Q: The target is an archaeal Lrp/AsnC family transcriptional regulator: MAAIDEHDSVATAIVLISTKPGFEKSISETLSEMSEVVESMVLFGEYDAYCKIVMPDFTSLSSFILHKIRTIDGVISTTTLTAAASHQ

The starting binder is an antibody Fv: VH: QVQLVQSGAEVKKPGASVKVSCKGSGYDFTLSFIHWVRQAPGQRLEWIGEILVKFRRAKYNQKFKGRVTLTVDISASTAYMELSSLRSEDTAVYYCARVRWGPSFNAPMDIWGQGTLVTVSS VL: DVVMTQSPLSLPVTPGEPASISCRSSQSVTDSLGLSFLNWYLQKPGQSPQLLIYGASNRDSGVPDRFSGSGSGTDFTLKISRVEAEDVGVYYCMQNYHKPFTFGQGTKVEIK

Structure prediction before any mutation:
Amino acid sequence: MAAIDEHDSVATAIVLISTKPGFEKSISETLSEMSEVVESMVLFGEYDAYCKIVMPDFTSLSSFILHKIRTIDGVISTTTLTAAASHQ
Amino acid sequence: QVQLVQSGAEVKKPGASVKVSCKGSGYDFTLSFIHWVRQAPGQRLEWIGEILVKFRRAKYNQKFKGRVTLTVDISASTAYMELSSLRSEDTAVYYCARVRWGPSFNAPMDIWGQGTLVTVSS
Amino acid sequence: DVVMTQSPLSLPVTPGEPASISCRSSQSVTDSLGLSFLNWYLQKPGQSPQLLIYGASNRDSGVPDRFSGSGSGTDFTLKISRVEAEDVGVYYCMQNYHKPFTFGQGTKVEIK
């Protein structure tokens, strides 16, 4: 079989974010400035914000969450849902 | 062996557009960002924007938003910067530079193109 | 925008002597976990910039160990322990933490 689309090799995650009250919009704006964040929005309910991120592997994805997401002013906690590869 | 090679110098009139190419070789072009930086004569370097190659996702310095468009042709391993509505102040050397897309999120611009002089004169 | 301020702007040196360049940012470029987003570049006459130091203190591959970087937060320093003739050019600090990414004014190092 010919080579699979390069997108099959990326690590994708959905990150659910709990924020300090009043930080939801600023966190969402900060996330939207990152090229690795392919989607983000403010939520109502159990979580306050969400983003979908892409990284070349799971080590990079974990590092990105730790250093780029959890460090945003107003982020209390994150819950990560990791996507399977393309043949999952 | 890793290198970025840019298109040649351009002379433009005010109001025109310019499109600079940047061809990468010696590495997986899709595992990178391409950043664009310019340097007007005697001035500091100025960041224009970045494009995440694999997803064609660009972010711009707000100073240039509306006049600059960053694109890539993955099959040709080539990035492009197009700057429109040119002014004399846009006269500069334009550089492309690679940033690795990987575990280091503070990754630097580690490989630079040779630069493309764009001259805007009436 | 984060303003990067270098000192001195001109640095004449005698070969074999040390040199020190300061870079100050108007906002912290170090994250809450201590990782710095501060880079040093050298632009030799007629050349494109080349990376020397990233993450405040990490030498790029092939950069001689006479170059060292230090600092955190808003205050950073590049040191050259023994300046050589090939080290002449303009040195720039650059932050890649806050968009838009910004460069210092440059420090011209030259042989006196």
């Amino acid at each position: 079989m010919a080579a699979i689309d390069e997108h099959d090799s990326v690590a994708t995650a959905i990150v659910l974010i709990s924020t300090k009250p009043g930080f939801e919009k600023s966190i969402s704006e900060t996330l939207s400035e990152m090229s690795e964040v392919v989607e983000s929005m403010v939520l109502f309910g159990e979580y306050d914000a969400y983003c979908k991120i892409v990284m070349p592997d799971f080590t990079s994805l974990s590092s990105f969450i730790l250093h780029k997401i959890r460090t945003i002013d107003g982020v209390i906690s994150t819950t990560t849902l990791t996507a399977a590869a393309s043949h999952q | 062996q890793v290198q970025l090679v840019q298109s040649g110098a351009e002379v433009k009139k005010p109001g025109a557009s310019v499109k600079v190419s940047c061809k990468g070789s010696g590495y997986d072009f899709t595992l990178s960002f391409i950043h664009w930086v310019r340097q007007a004569p005697g001035q500091r370097l100025e960041w224009i924007g970045e494009i995440l190659v694999k997803f064609r996702r660009a972010k711009y310095n707000q100073k240039f938003k509306g006049r600059v468009t960053l694109t890539v042709d993955i099959s040709a391993s080539t990035a492009y910067m197009e700057l429109s509505s040119l002014r004399s102040e846009d006269t500069a050397v334009y550089y492309c530079a690679r940033v690795r897309w990987g575990p280091s999120f503070n990754a630097p611009m580690d490989i630079w193109g040779q630069g493309t002089l764009v001259t805007v004169s009436s | 925008d984060v303003v990067m301020t270098q000192s001195p702007l001109s640095l004449p040196v005698t070969p074999g002597e040390p040199a020190s360049i300061s870079c100050r940012s108007s906002q912290s470029v170090t994250d809450s976990l201590g990782l710095s987003f501060l880079n040093w570049y050298l632009q030799k006459p007629g050349q494109s910039p080349q990376l020397l130091i990233y993450g405040a203190s990490n030498r790029d591959s092939g950069v001689p160990d006479r170059f060292s970087g230090s600092g955190s937060g808003t205050d950073f320093t590049l040191k050259i322990s023994r300046v050589e003739a090939e080290d002449v050019g303009v040195y720039y600090c650059m932050q890649n933490y806050h968009k838009p990414f910004t460069f210092g004014q440059g420090t011209k190092v030259e042989i006196k």

Where do they meet?

A: Numbering each chain sequentially, heavy CDR-H2 covers the target's loop around S35, along with V10, V38 and V54. CDR-H3 reaches target V54, M55 and P56 and the helix bearing H67 and K68, where light CDR-L1 also sits. All structures and outcomes here are computed predictions, untested by experiment.

Q: Would you expect heavy F55->L to destabilise the complex?

A: No, the complex is likely stabilised. In CDR-H2, phenylalanine lies against target V10 and V54. Leucine keeps only V54, while heavy L52 gains contact with target E36. The smaller hydrophobic side chain may let the loop settle better. This variant becomes the parent sequence.

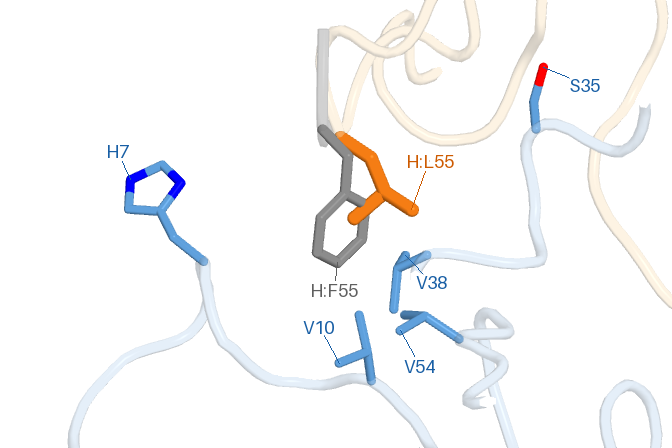
Heavy F55->L near target V10 and V54, with the old side chain gray, the new one orange and target residues blue. Only one of the repeated predictions is pictured each time, with dashes for its possible hydrogen bonds; the text goes by what most predictions agree on, which may be fewer bonds.

Q: Is binding diminished in the heavy W101->V variant?

A: Yes, predicted binding is greatly diminished. This CDR-H3 tryptophan spans target V54, M55 and P56. Valine cannot be placed reliably, but is presumably too small to cover that hydrophobic patch.

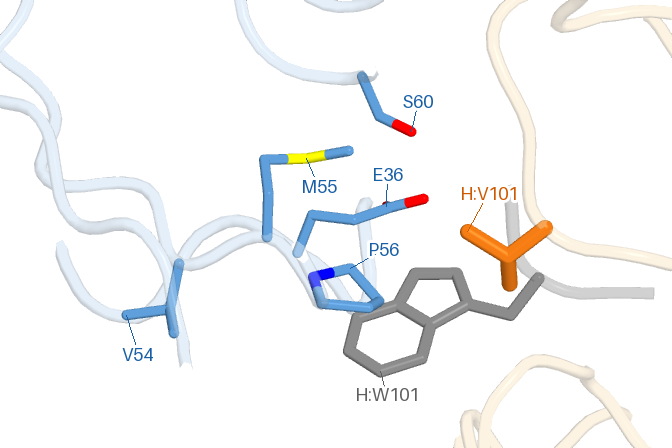
Heavy W101->V beside target V54, M55 and P56.

Q: Does heavy R57->S bind more tightly than the parent sequence?

A: No, about as tightly, by prediction. In CDR-H2, arginine hydrogen-bonds to the backbone of target S35 and V37 and leans on V38. Serine keeps the S35 bond and rests against that residue, which may be enough. The parent sequence keeps arginine.

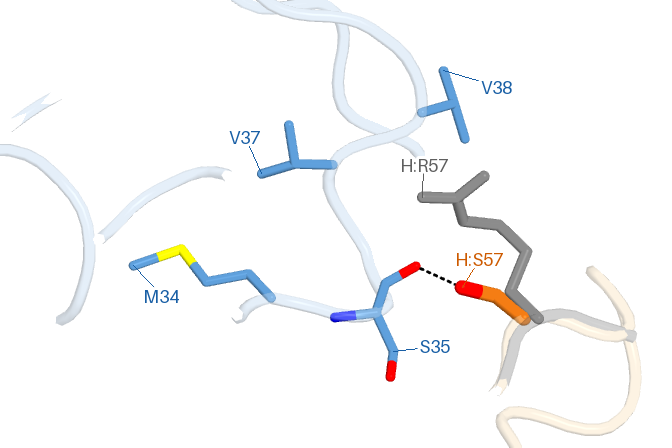
Heavy R57->S beside target S35, V37 and V38.

Q: Where does heavy K54->R stand relative to the parent sequence?

A: About level in predicted binding, so lysine stays. Both long, positively charged side chains touch target V10 from CDR-H2, and they appear interchangeable.

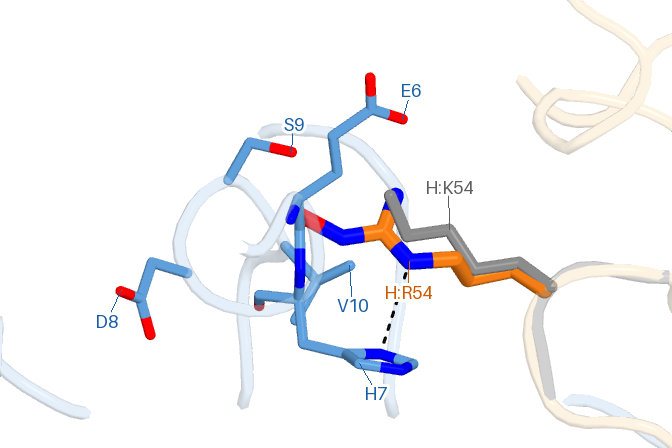
Heavy K54->R near target E6 through V10.

Q: Would you expect heavy E50->T to destabilise the complex?

A: Yes, it is likely destabilised. The CDR-H2 glutamate hydrogen-bonds to target S35, whereas threonine hardly reaches it, and heavy K59 loses its S35 contact too. Threonine is probably too short to supply the bond.

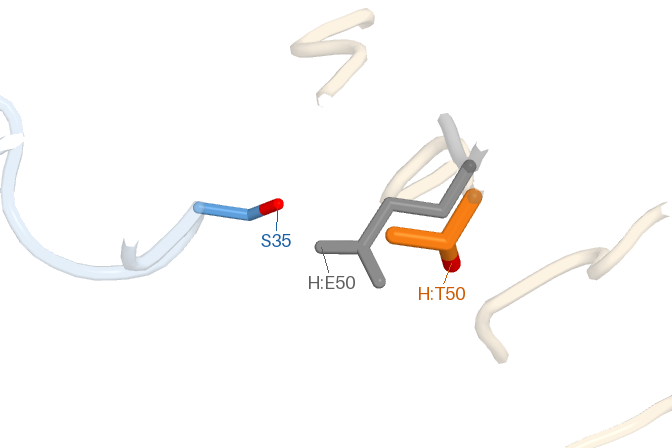
Heavy E50->T beside target S35.

Q: Is binding diminished with heavy R57->T?

A: No, it is predicted to be essentially undiminished. Like serine, threonine keeps the bond to the target's S35 backbone while giving up V37 and V38, suggesting those two contacts are dispensable. The swap is not carried forward.

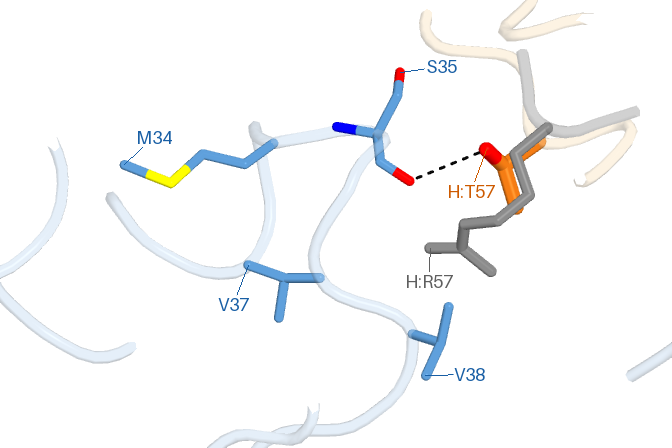
Heavy R57->T beside target S35, V37 and V38.

Q: Does heavy W101->F bind more tightly than the parent sequence?

A: No, far less tightly in the predictions. Phenylalanine still meets target M55 and P56 but misses V54. An aromatic ring alone seems insufficient, and the patch may need tryptophan's breadth.

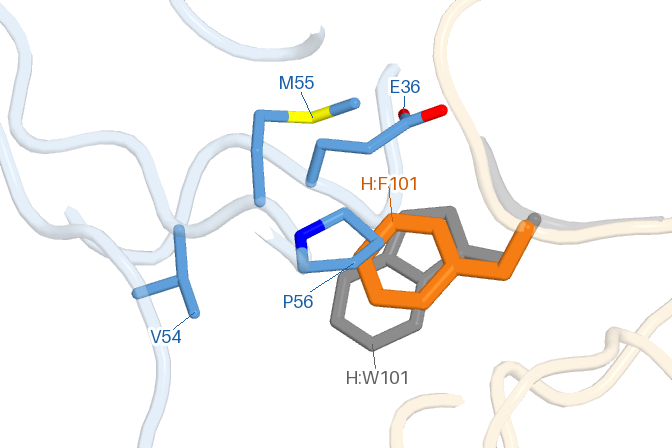
Heavy W101->F beside target V54, M55 and P56.

Q: Where does light L33->V stand?

A: Roughly level with the parent sequence in modelled binding. The CDR-L1 leucine rests on target L66, H67 and T71, while valine only grazes the latter two. Elsewhere, heavy K54 picks up target D8 and heavy K59 loses target S35. Leucine stays, though its extra reach seems to add little.

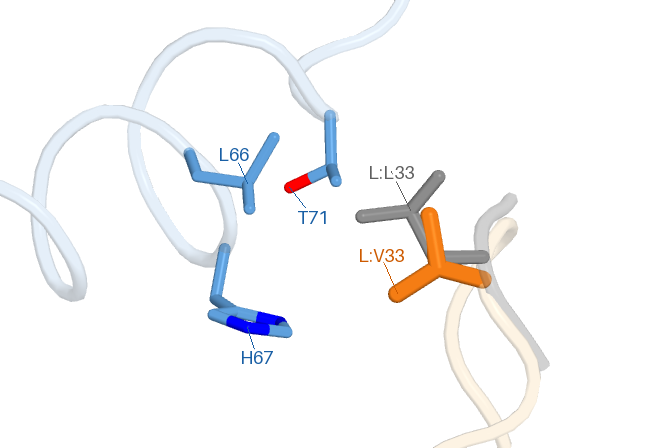
Light L33->V beside target L66, H67 and T71.

Q: Would you expect heavy W101->N to destabilise the complex?

A: Yes, likely by a large margin. Asparagine's position is uncertain, but a small polar side chain is probably a poor substitute for tryptophan across target V54, M55 and P56.

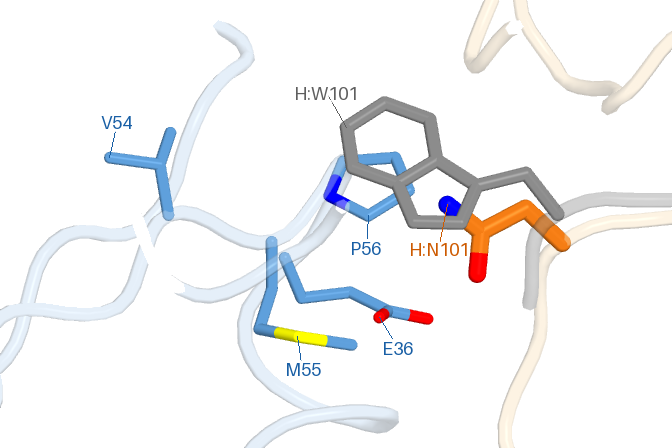
Heavy W101->N beside target V54, M55 and P56.

Q: Is binding diminished in the light L33->I variant?

A: No, computed binding is about the same. Isoleucine retains target H67 but not L66 or T71, again suggesting that the exact hydrophobic shape matters little here. The parent sequence is unchanged.

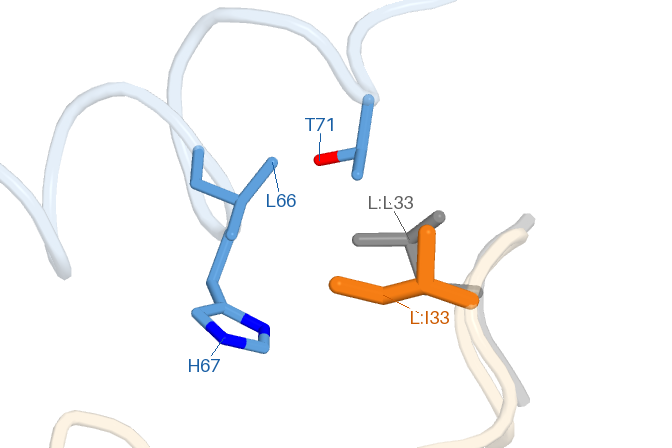
Light L33->I beside target L66, H67 and T71.

Q: Does heavy L52->H bind more tightly than the parent sequence?

A: No, it is expected to bind less tightly. The CDR-H2 leucine fits against target S35 and E36, and histidine keeps only S35. Heavy W101 gains a hydrogen bond to target E36, but target S35 loses its bond with heavy E50 and its contact with heavy K59. Heavy L55 also leaves target V54. Histidine appears to unsettle its neighbours.

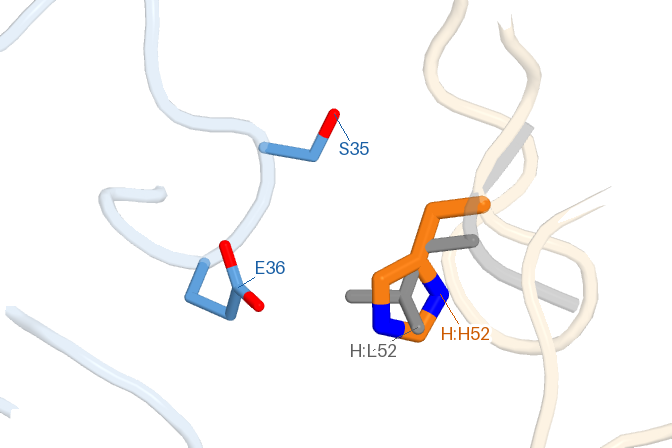
Heavy L52->H beside target S35 and E36.

Q: Where does heavy L52->Y stand against the parent sequence?

A: Far behind in predicted binding. Tyrosine keeps target S35 and E36 and adds a hydrogen bond to the V54 backbone, while heavy P103 loses target S60. These contacts do not readily explain so large a drop, though the bulky ring may strain the fit.

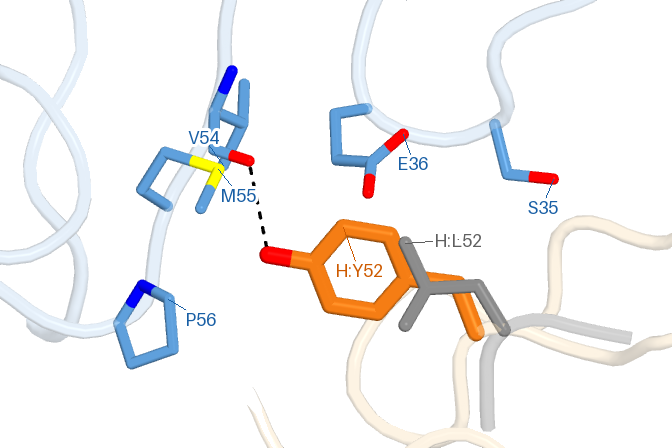
Heavy L52->Y among target S35, E36 and V54.

Q: Would you expect heavy L52->E to destabilise the complex?

A: Yes, it is likely much less stable. Glutamate has no reliably modelled position. Replacing leucine's packing on target S35 and E36 with a negative charge near E36 could be the cause.

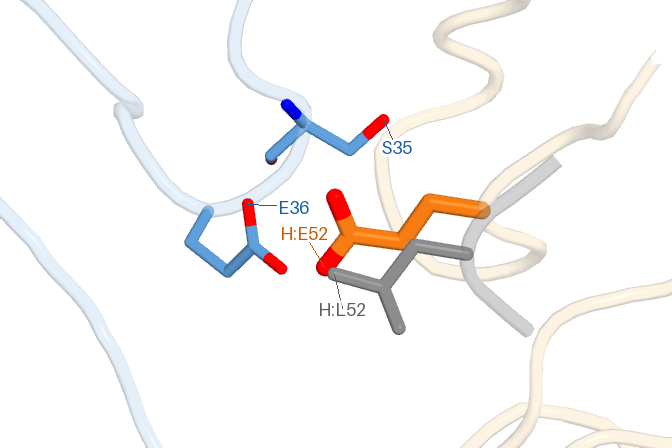
Heavy L52->E beside target S35 and E36.

Q: Is binding diminished with light F37->Y?

A: No, predicted binding is enhanced. The CDR-L1 phenylalanine only brushes target K68, whereas tyrosine sits against it. The added hydroxyl extends the side chain and may suit lysine's polar surroundings. This variant, which also carries heavy L55, becomes the parent sequence.

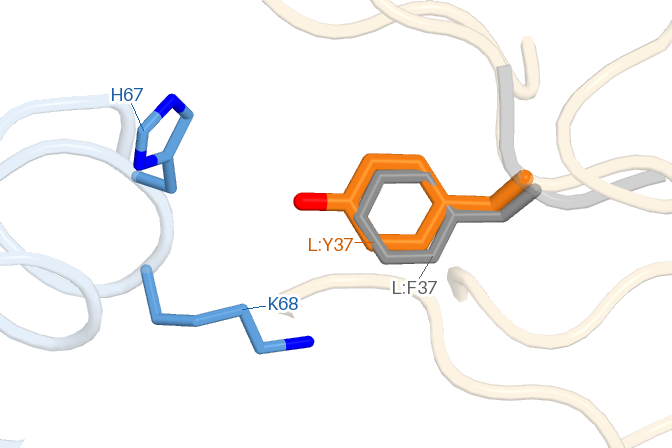
Light F37->Y beside target H67 and K68.

Q: Does heavy R57->M bind more tightly than this parent sequence?

A: No, less tightly, as modelled. Methionine touches target E36, V37 and V38 but makes neither of arginine's backbone bonds. Heavy E50, K59 and W101 gain contacts, while heavy L52 loses target S35 and E36 and heavy L31 loses target P56. Since serine and threonine keep the S35 bond and are tolerated, losing it plausibly matters.

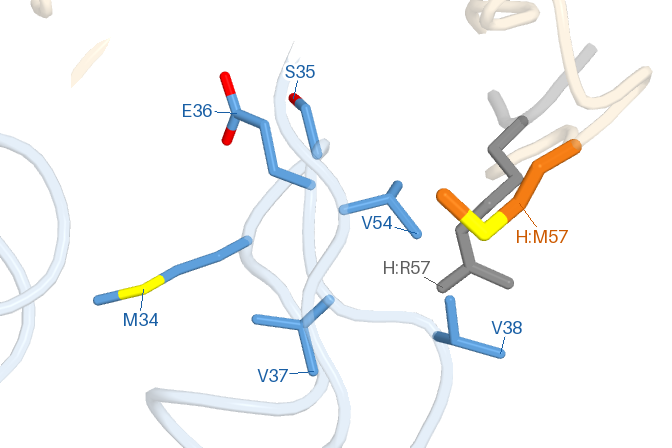
Heavy R57->M beside target S35 through V38.

Q: Where does heavy F105->P stand relative to the parent sequence?

A: Ahead in predicted binding, so it becomes the parent sequence. Proline, like phenylalanine, lies against target H67 and K68, and light D31 regains a hydrogen bond to H67 seen in the starting design. Heavy L31, F33 and P103 lose contact with target P56, S35 and S60, respectively. Proline may stiffen CDR-H3 in a suitable shape, though these mixed changes leave the cause open.

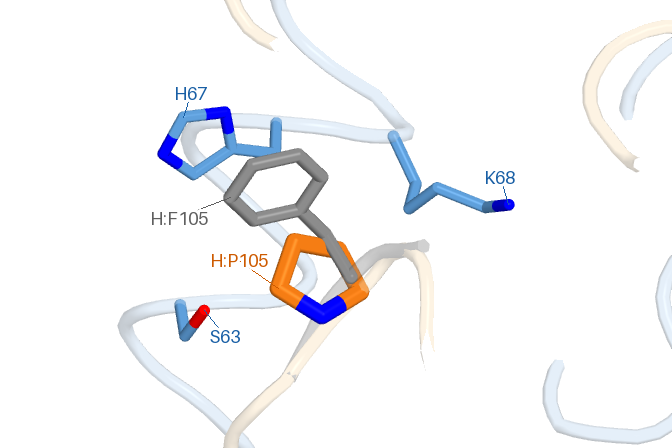
Heavy F105->P beside target S63, H67 and K68.

Q: Which design is best overall?

A: Heavy F55->L + light F37->Y + heavy F105->P, which has a confidently modelled interface and is predicted to bind far better than the start: VH: QVQLVQSGAEVKKPGASVKVSCKGSGYDFTLSFIHWVRQAPGQRLEWIGEILVKLRRAKYNQKFKGRVTLTVDISASTAYMELSSLRSEDTAVYYCARVRWGPSPNAPMDIWGQGTLVTVSS VL: DVVMTQSPLSLPVTPGEPASISCRSSQSVTDSLGLSYLNWYLQKPGQSPQLLIYGASNRDSGVPDRFSGSGSGTDFTLKISRVEAEDVGVYYCMQNYHKPFTFGQGTKVEIK

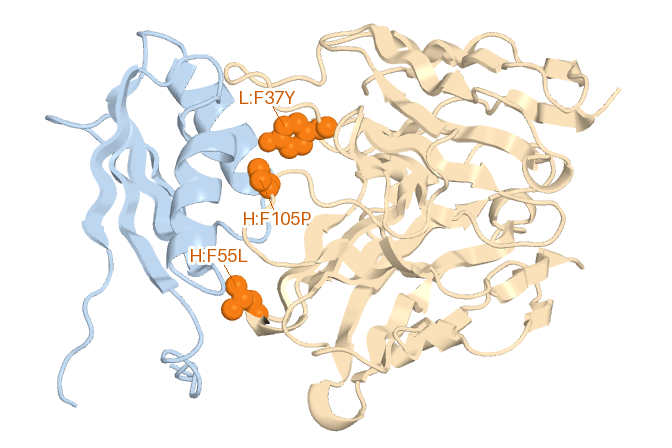
The whole final complex, with the target pale blue, the binder pale orange and the changed side chains as orange spheres.

Q: What does this target want from a binder?

A: The predictions favor tryptophan at heavy 101 to cover target V54, M55 and P56. Around target S35, they favor glutamate at heavy 50, leucine at heavy 52, and a side chain at heavy 57 that can hydrogen-bond to the backbone, whether arginine, serine or threonine. Leucine at heavy 55 suits target V54, while proline at heavy 105 and tyrosine at light 37 suit the helix at target H67 and K68. Heavy 54 and light 33 tolerate conservative swaps. The predictions argue against shrinking heavy 101, shortening heavy 50, putting a ring or negative charge at heavy 52, and making heavy 57 nonpolar.